Mutating a minibinder against an SDR family oxidoreductase from Bacillaceae

Target sequence: MFDLSLNNKVVLVTGVDDMLGAAICKRLAEAGAIVWIHRFNTNVAVDLQREIRAFGGLASIITSDLQTAAEVQAVVKKITKENEKIDILINYAEESADTSIDQLTPSAWQVAFRVNVDVPFLCCQAIIPVMLGLNGGTIINITSQAASTGDVGPVYAAGKSAFQSFTKGLATEFAGTTIKVKELVAPISLHNQNSSLQVKNKVMAAVANKILLLCSPYLDEEIEDLDKEGVNK

Starting binder: MKLSKTDVILELLAFILQEFRDEPDIDFKEIKRRMKQIKVKETAPGVLEARLPDGRIFTAYYDEETYEVLKIEVRREEQ

Modelled complex:
Amino acid sequence: MFDLSLNNKVVLVTGVDDMLGAAICKRLAEAGAIVWIHRFNTNVAVDLQREIRAFGGLASIITSDLQTAAEVQAVVKKITKENEKIDILINYAEESADTSIDQLTPSAWQVAFRVNVDVPFLCCQAIIPVMLGLNGGTIINITSQAASTGDVGPVYAAGKSAFQSFTKGLATEFAGTTIKVKELVAPISLHNQNSSLQVKNKVMAAVANKILLLCSPYLDEEIEDLDKEGVNK
Amino acid sequence: MKLSKTDVILELLAFILQEFRDEPDIDFKEIKRRMKQIKVKETAPGVLEARLPDGRIFTAYYDEETYEVLKIEVRREEQ
């Protein structure tokens, strides 16, 4: 039994700087969530907040580099001061630089790992105690099919693979607790620059719908029941 | 390979959700009501079905090795 309602759920979405991040935030707000739109930089989020408010949704903007534990704690404290909880963390932020080995600097390597690995790690570390102190929560980590195919540069592939392994380890650590850790594997077509806008819009809608579905606690129970009945054999 | 049967289920349900959202004059309350009524079952290797009480059957065909969804079909079962 699937319940899509997110009424009174407080959601943080990191790194919302593109159309897909916007689609995710809109779907969650349409479902009744209070959406915290995190950005590293500002301009698109103001338009997104206005769009969400125009259909009666709830959205707040927060800007942070998310590169230190202190910066992440400040974000968490602002959200919990205003809404008293964080029910859902969506680790959407990424650095998508496509750099060959002969042009990759140590600094560019460090930036990619900081955004793709450290940011979601620090967010999880700061937010899980808040979730455990209340009624639990859901963490959705967005990984990439492109990272596992070898069709991207080595720094992006390495960072996203590390993030996927971290996600699996975290899910195991919290199995059987009130913390649900989930992975969404983003399709290769989002990274294909030859895809038409029409194809990209269809894929973005599908990804946003999947994120909404993954936020459902009843969906978790239904998937687990199907697994026990042999659907995933 | 990073996909699993869970990804097939999500792909199917996301497709159905979008079909509902594309209907004229539908609102989120009605979408929620319809989604709650879906029953999902694997009917054959590589074949996952979602059944609605109104007789619609959405079928996802997927590659058993990669868990990539190859197509989704809709049909109506007459009673």
């Amino acid at each position: 039994m699937f319940d899509l309602s997110l009424n009174n759920k407080v959601v943080l979405v990191t790194g919302v700087d593109d159309m897909l991040g916007a689609a995710i935030c809109k779907r969650l707000a349409e479902a009744g969530a209070i959406v915290w739109i995190h950005r590293f930089n500002t301009n698109v989020a103001v338009d997104l907040q206005r769009e969400i408010r125009a259909f009666g949704g709830l959205a707040s903007i927060i800007t942070s580099d998310l590169q230190t534990a202190a910066e992440v704690q400040a974000v968490v404290k602002k959200i919990t001061k205003e809404n008293e909880k964080i029910d859902i963390l969506i680790n959407y932020a990424e650095e998508s630089a496509d750099t060959s080995i002969d042009q990759l600097t140590p600094s560019a390597w460090q930036v990619a790992f900081r955004v793709n690995v450290d940011v979601p790690f620090l967010c999880c570390q700061a937010i899980i105690p808040v979730m455990l102190g209340l009624n639990g929560g859901t963490i959705i980590n967005i990984t990439s099919q492109a990272a596992s195919t070898g069709d991207v540069g080595p720094v992006y592939a390495a960072g996203k693979s590390a993030f996927q392994s971290f996600t699996k380890g975290l899910a195991t650590e919290f199995a059987g607790t009130t913390i649900k850790v989930k992975e969404l594997v983003a399709p290769i077509s989002l990274h294909n620059q030859n895809s038409s806008l029409q194809v990209k819009n269809k894929v973005m809608a599908a990804v946003a719908n999947k994120i909404l579905l993954l936020c459902s606690p009843y969906l978790d129970e239904e998937i687990e029941d199907l697994d026990k009945e042999g659907v995933n054999k | 390979m990073k996909l699993s049967k869970t990804d097939v289920i999500l792909e199917l349900l996301a497709f159905i959700l979008q079909e509902f959202r594309d209907e004229p004059d539908i609102d989120f309350k009605e979408i929620k009501r319809r989604m709650k009524q879906i029953k999902v079952k694997e009917t054959a290797p590589g074949v996952l079905e979602a059944r609605l009480p109104d007789g619609r059957i959405f079928t996802a065909y997927y590659d058993e090795e990669t868990y990539e969804v190859l197509k989704i079909e809709v049909r109506r079962e007459e009673q």

All structures and binding effects described here were computed, and none were measured.

The first candidate was Glu11→Phe + Arg21→Leu. Glu11 had formed a salt bridge with the target's Lys210, while Arg21 lay against its like-charged Arg27 and paired with its Glu30. Predicted binding fell far below that of the starting design, which remained the reference. The binder shifted, and both new side chains only grazed the target. Losing the salt bridges may have hurt, though the two effects could not be separated.

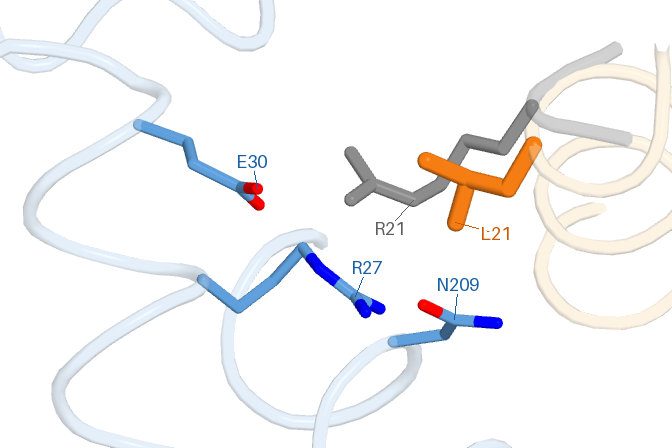
Arg21→Leu near the target's Arg27, Glu30 and Asn209, with the old side chain gray, the new one orange and target residues blue. Throughout, dashed lines are the polar contacts of just the one model drawn; some don't hold up in repeat predictions, and the text doesn't count them.

Arg21→Glu + Val74→Glu reversed the charge beside the target's Arg27 and changed a strand residue with no lasting target contact. This variant was predicted to bind about as strongly as the reference, and was not kept. Glu21 paired with Arg27 and hydrogen-bonded to the target's Asn209, but the binder's Gln18 lost its own bond to Asn209, suggesting an even trade.

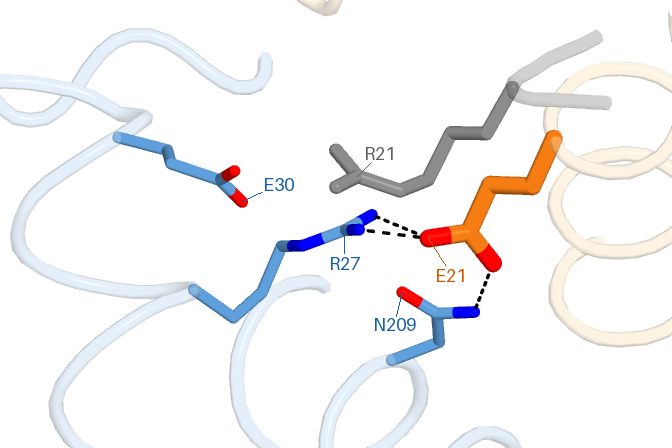
Arg21→Glu with the target's Arg27, Glu30 and Asn209.

Ile38→Val + Val40→Leu altered two residues at the target's Phe2, which Ile38 had brushed and Val40 had packed against. Predicted affinity increased, and this became the reference. Val38 now lay lightly against the target's Tyr218 and Glu222, and Leu40 against its Glu222, Leu226 and Glu229. Such faint contacts did not readily explain the gain.

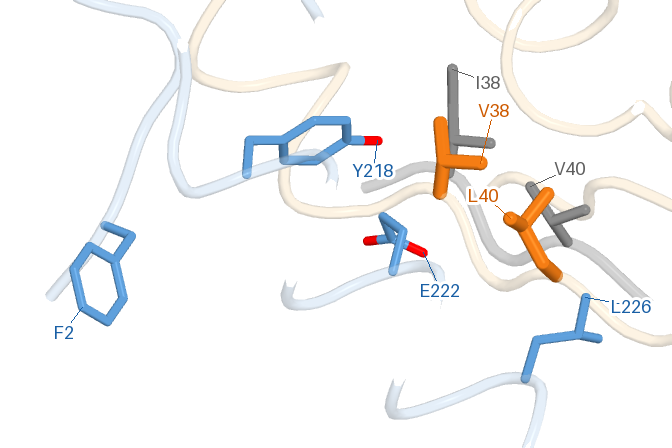
Ile38→Val + Val40→Leu with the target's Phe2, Tyr218, Glu222 and Leu226.

Next came Leu17→Val + Lys36→Met + Leu40→Phe. Leu17 had rested on the target's Asn209, Lys36 had met its Phe2 and formed a salt bridge with Asp3, and Leu40 had skimmed its Leu226. This binder greatly underperformed the reference in the prediction. No reliable pose emerged, so the missing charge, shorter valine and bulky ring all remained suspects.

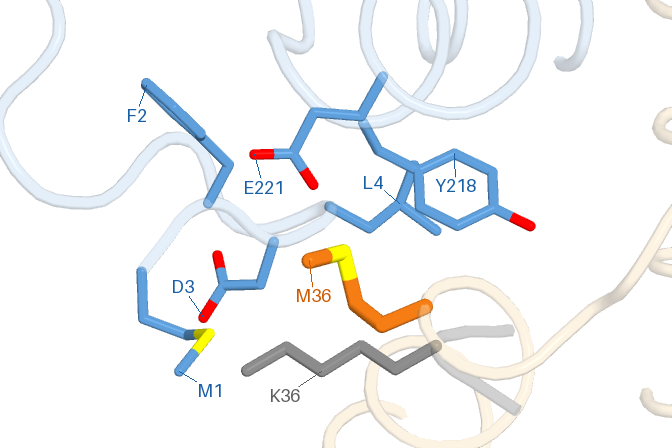
Lys36→Met, laid onto the earlier pose, near the target's Met1, Phe2, Asp3 and Leu4.

Thr6→Ser + Glu11→Ser + Lys32→Pro changed residues touching the target's Ile223, its Lys210, and its Leu4 and Ser5, respectively. The swaps left a much weaker predicted binder. Ser6 still reached Ile223, Ser11 offered Lys210 a hydrogen bond in place of the salt bridge, and Pro32 scarcely met the target. Proline lacks a backbone amide hydrogen and may have disturbed the second helix.

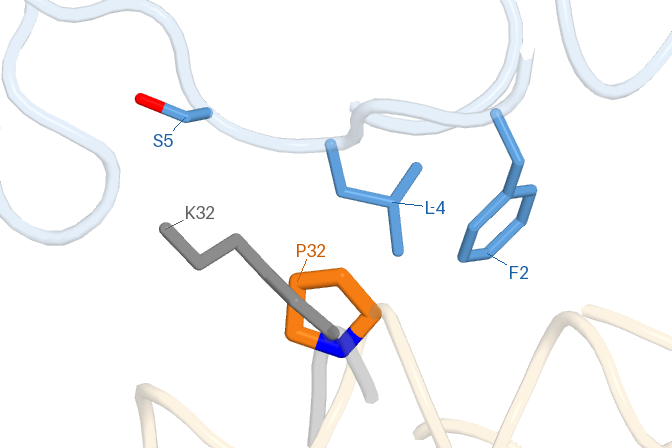
Lys32→Pro with the target's Phe2, Leu4 and Ser5.

In Phe28→Tyr + Lys36→Ala, the original ring had nestled among the target's Leu4, Ala31 and Leu212, and the lysine had paired with its Asp3. Given these mutations, the binder was expected to bind far worse. The pose moved, Tyr28 lay on the target's Glu30, and Ala36 only brushed its Phe2. A hydroxyl plausibly suited that nonpolar patch poorly, and alanine could not replace the salt bridge.

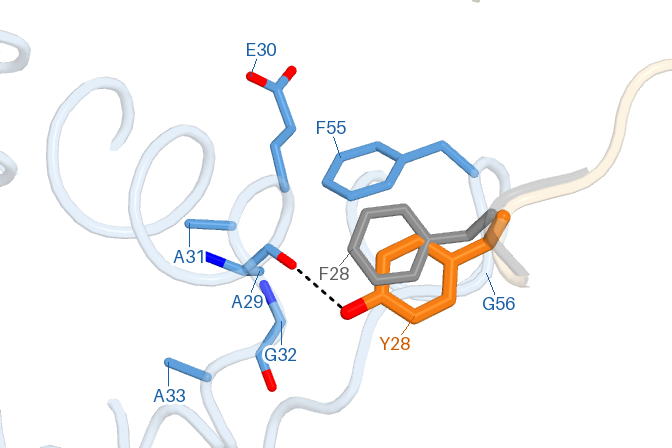
Phe28→Tyr, with the old binder laid onto the new pose, near the target's Glu30, Ala31 and Phe55.

The next candidate was Leu10→Ser + Arg21→Gln + Glu42→Leu. Leu10 had packed against the target's Lys210, Leu213 and Leu214, Arg21 against its Arg27, and Glu42 lightly against its Leu226. Modelled binding trailed the reference by a wide margin. Gln21 hydrogen-bonded to the target's Arg27 and Asn209, and Leu42 settled on Leu226, but Ser10 hardly reached its neighbors. Lost hydrophobic packing at position 10 seemed the likeliest cause.

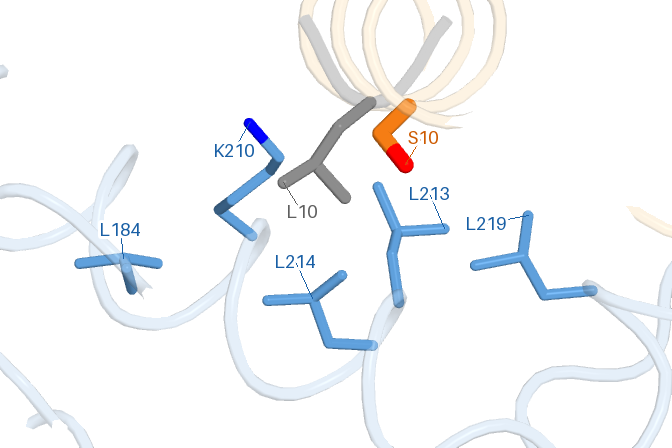
Leu10→Ser with the target's Leu184, Lys210, Leu213, Leu214 and Leu219.

Leu13→Lys + Val38→Glu replaced a leucine lying on the target's Leu213, Tyr218 and Glu222, and a valine skirting the latter two. This variant was computed to bind much less strongly. It had no dependable pose, but burying lysine against Leu213, or bringing glutamate toward Glu222, could each have been costly.

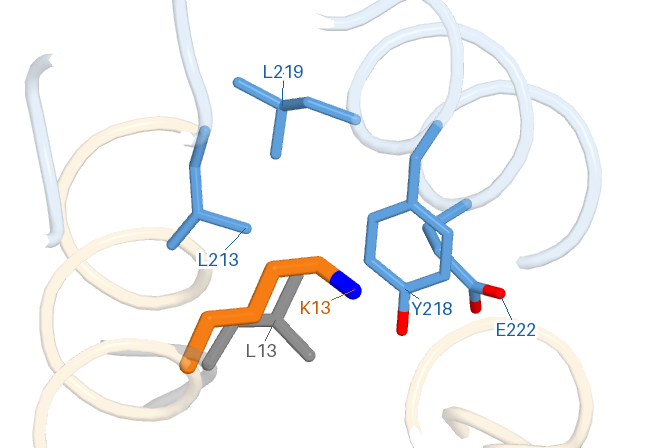
Leu13→Lys, laid onto the earlier pose, with the target's Leu213, Tyr218, Leu219 and Glu222.

Ile9→Met + Lys41→Pro involved an isoleucine seated on the target's Ile223 and Leu226, and a lysine just reaching Leu226. Computed affinity dropped sharply. Met9 kept both partners, but Pro41 had no stable contact and the binder shifted. Proline may have distorted the first strand, although methionine's flexibility could also have contributed.

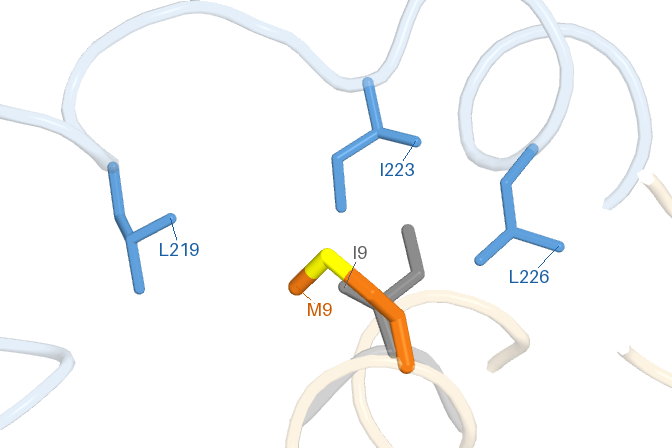
Ile9→Met with the target's Leu219, Ile223 and Leu226.

Leu10→Phe + Leu48→Phe enlarged the leucine at the target's Lys210, Leu213 and Leu214, and another that lay on its Leu226. The resulting binder was predicted to perform far below the reference. It could not be placed with confidence; perhaps one or both rings were too large for spaces that fitted leucine.

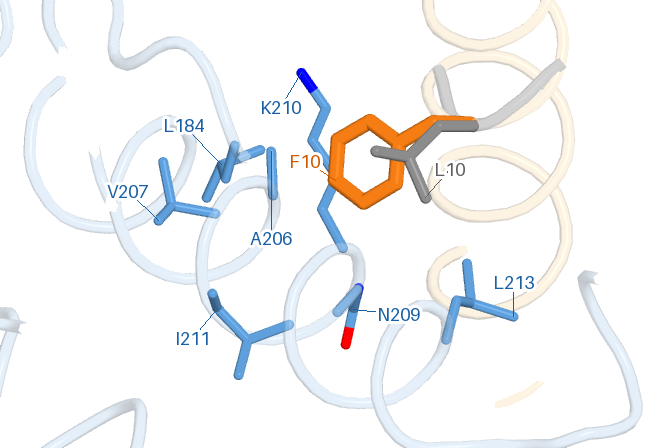
Leu10→Phe, laid onto the earlier pose, near the target's Leu184, Lys210, Ile211 and Leu213.

Phe28→Gln + Val38→His replaced the ring at the target's Leu4, Ala31 and Leu212, and the valine near its Tyr218. These swaps gave a weaker binder in the model. His38 packed and hydrogen-bonded with Tyr218, but Gln28 merely grazed the target's Glu30, and the binder's Lys36 lost its packing on the target's Asp3. Vacating the nonpolar patch probably outweighed what histidine added.

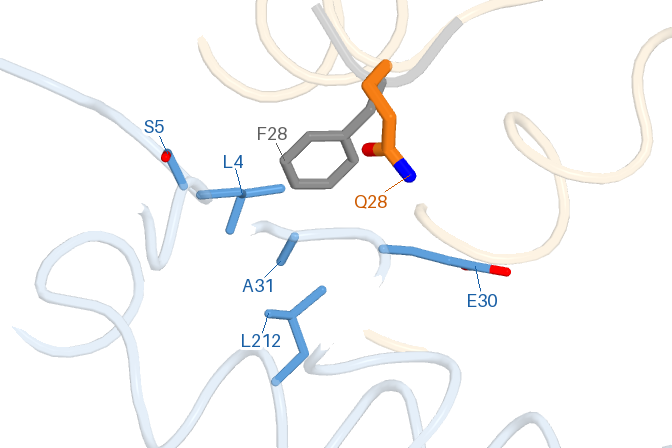
Phe28→Gln with the target's Leu4, Ser5, Glu30, Ala31 and Leu212.

Leu10→Glu + Leu17→Phe changed the first helix where it met the target's Lys210, Leu213 and Leu214, and its Asn209, respectively. With this pair, the binder was expected to bind much worse. No trustworthy pose was found. Even with Lys210 nearby, a carboxylate among leucines was probably unfavorable, and Phe17 may have added crowding.

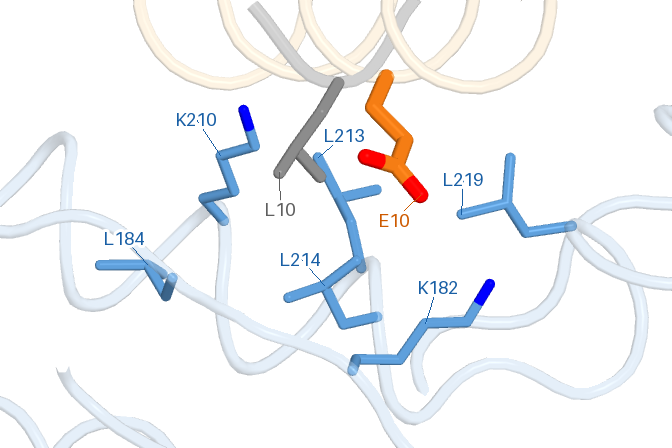
Leu10→Glu with the target's Leu184, Lys210, Leu213, Leu214 and Leu219.

Lys36→Arg + Leu40→Tyr revisited the lysine paired with the target's Asp3 and the leucine near its Leu226. Predicted binding lagged far behind the reference. Tyr40 packed on Leu226, while Arg36 lay against the target's Met1 and no longer paired with Asp3. Positive charge alone apparently did not preserve that bridge, though the larger ring may have shared the blame.

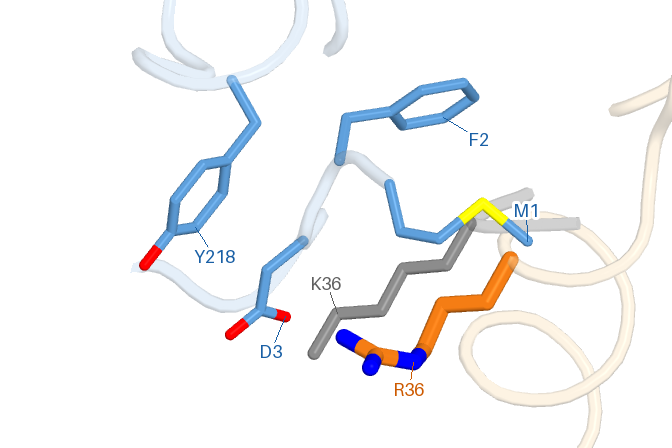
Lys36→Arg with the target's Met1, Phe2, Asp3 and Tyr218.

Arg21→Leu + Thr43→Lys changed the arginine at the target's Arg27 and Glu30, and a threonine without a persistent target contact. The variant was predicted to bind more strongly, and became the reference. Leu21 packed on Arg27, while Lys43 stayed clear. The binder's Leu13 left the target's Tyr218 and Glu222 for Phe2, and its Leu17 and Phe28 gained the target's Leu4 and Arg27, respectively. Relief of charge repulsion may have helped. The result also pointed to Glu11→Phe as the first candidate's likelier problem, although the backgrounds differed.

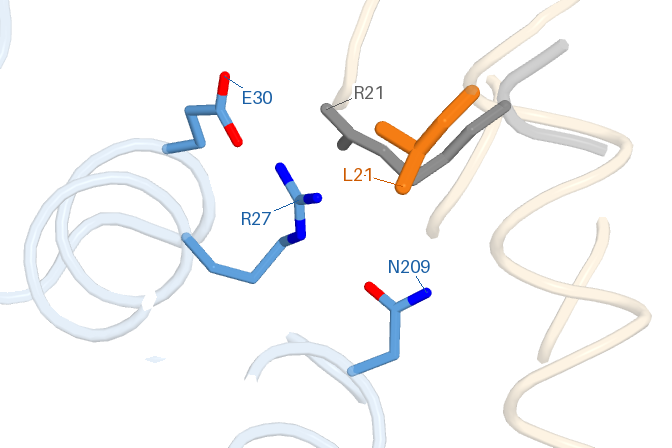
Arg21→Leu with the target's Arg27, Glu30 and Asn209.

In Thr6→Leu + Leu17→Ile + Lys32→Leu, Thr6 had touched the target's Ile223, Leu17 its Leu4 and Asn209, and Lys32 its Leu4 and Ser5. Expected affinity rose, and all three mutations entered the reference. Leu6 added the target's Leu219, Ile17 exchanged Leu4 for Leu213, and Leu32 kept the lysine's partners, while Leu21 lost its packing on the target's Arg27. Better hydrophobic coverage was a reasonable explanation, but no single mutation could be credited.

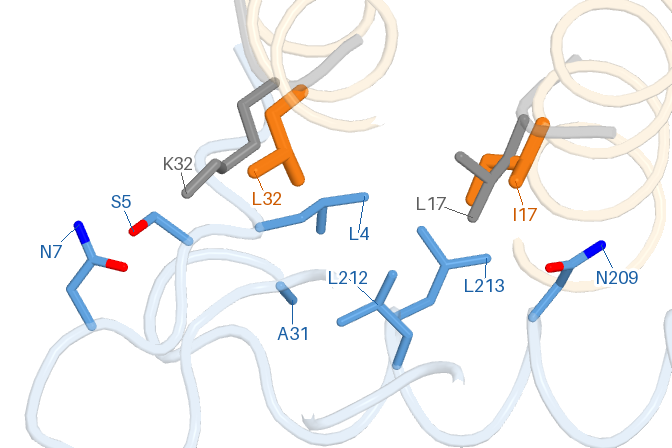
Leu17→Ile + Lys32→Leu with the target's Leu4, Ser5, Asn209, Leu212 and Leu213.

Ile26→Val + Asp63→Asn affected two loop residues that made no consistent target contact. This binder performed much like the reference in the prediction, and was set aside. Neither replacement engaged the target, which probably explained the indifference.

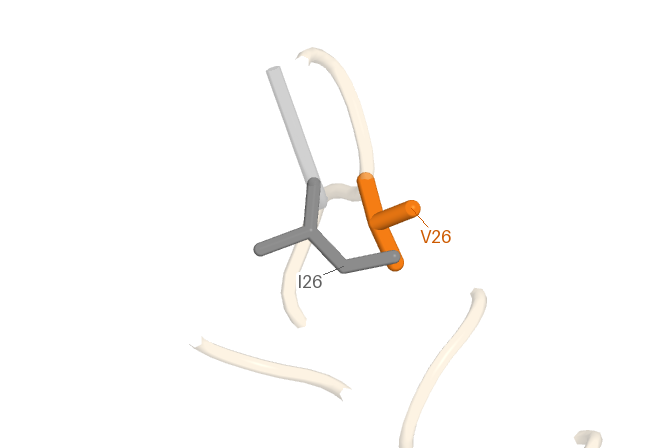
Ile26→Val, with no target residue close enough to be drawn.

Gln18→Gly + Glu42→Thr removed a side chain hydrogen-bonded to the target's Asn209 and shortened one brushing its Leu226. The swaps left a roughly equal predicted binder, and the reference stood. Gly18 barely met Asn209, and Thr42 skimmed the target's Leu226 and Glu229, suggesting that the hydrogen bond was dispensable.

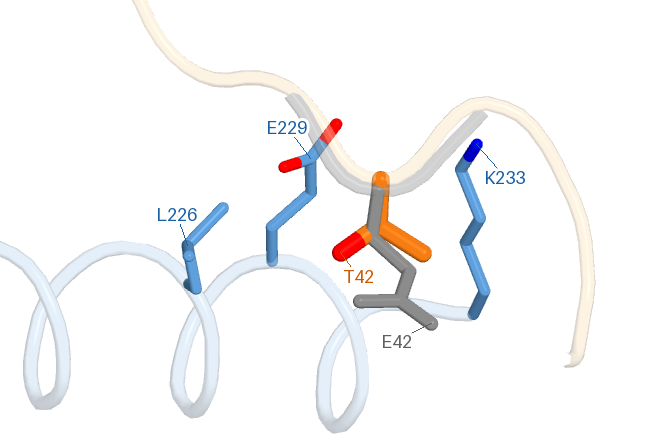
Glu42→Thr with the target's Leu226, Glu229 and Lys233.

The best design overall carried Thr6→Leu + Leu17→Ile + Arg21→Leu + Lys32→Leu + Ile38→Val + Val40→Leu + Thr43→Lys. It was predicted to bind far better than the starting design, with a confidently modelled interface.

Final binder: MKLSKLDVILELLAFIIQEFLDEPDIDFKEILRRMKQVKLKEKAPGVLEARLPDGRIFTAYYDEETYEVLKIEVRREEQ

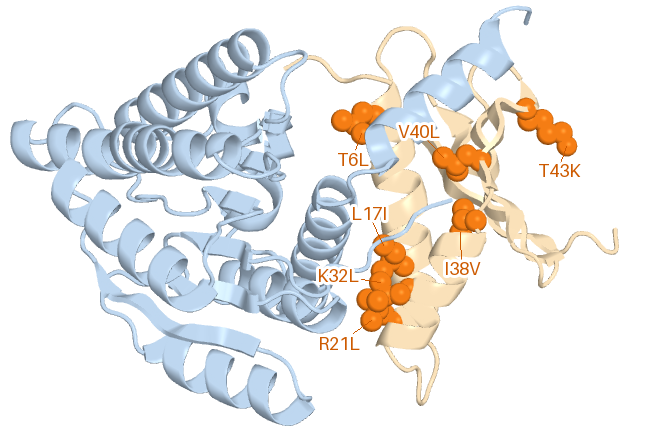
The final complex, with the target pale blue, the binder pale orange and the side chains that differ from the start as orange spheres.

The predictions favored an aliphatic face on the binder's first helix, with Leu6, Ile9, Leu10, Leu13 and Ile17 covering the target's Leu213, Leu214, Leu219 and Ile223. Leucine seemed especially suited to position 10, where smaller, aromatic and charged replacements all accompanied large losses. The binder's Phe28, Leu32, Met35 and Val38 supplied nonpolar cover for the target's Phe2, Leu4, Ala31 and Leu212, and its Leu40 and Leu48 met the target's Leu226.

Among polar contacts, the models favored keeping the binder's Glu11 opposite the target's Lys210, and its Lys36 beside the target's Asp3. Binder positions 18, 26, 42, 63 and 74 looked more permissive, and position 21 did not need a positive charge. Since mutations always came in groups, the warnings remained inferences: avoid polar or charged side chains at binder positions 10, 13 and 28, aromatic rings at 10, 11, 17, 40 and 48, and proline within the contacting helices or strands.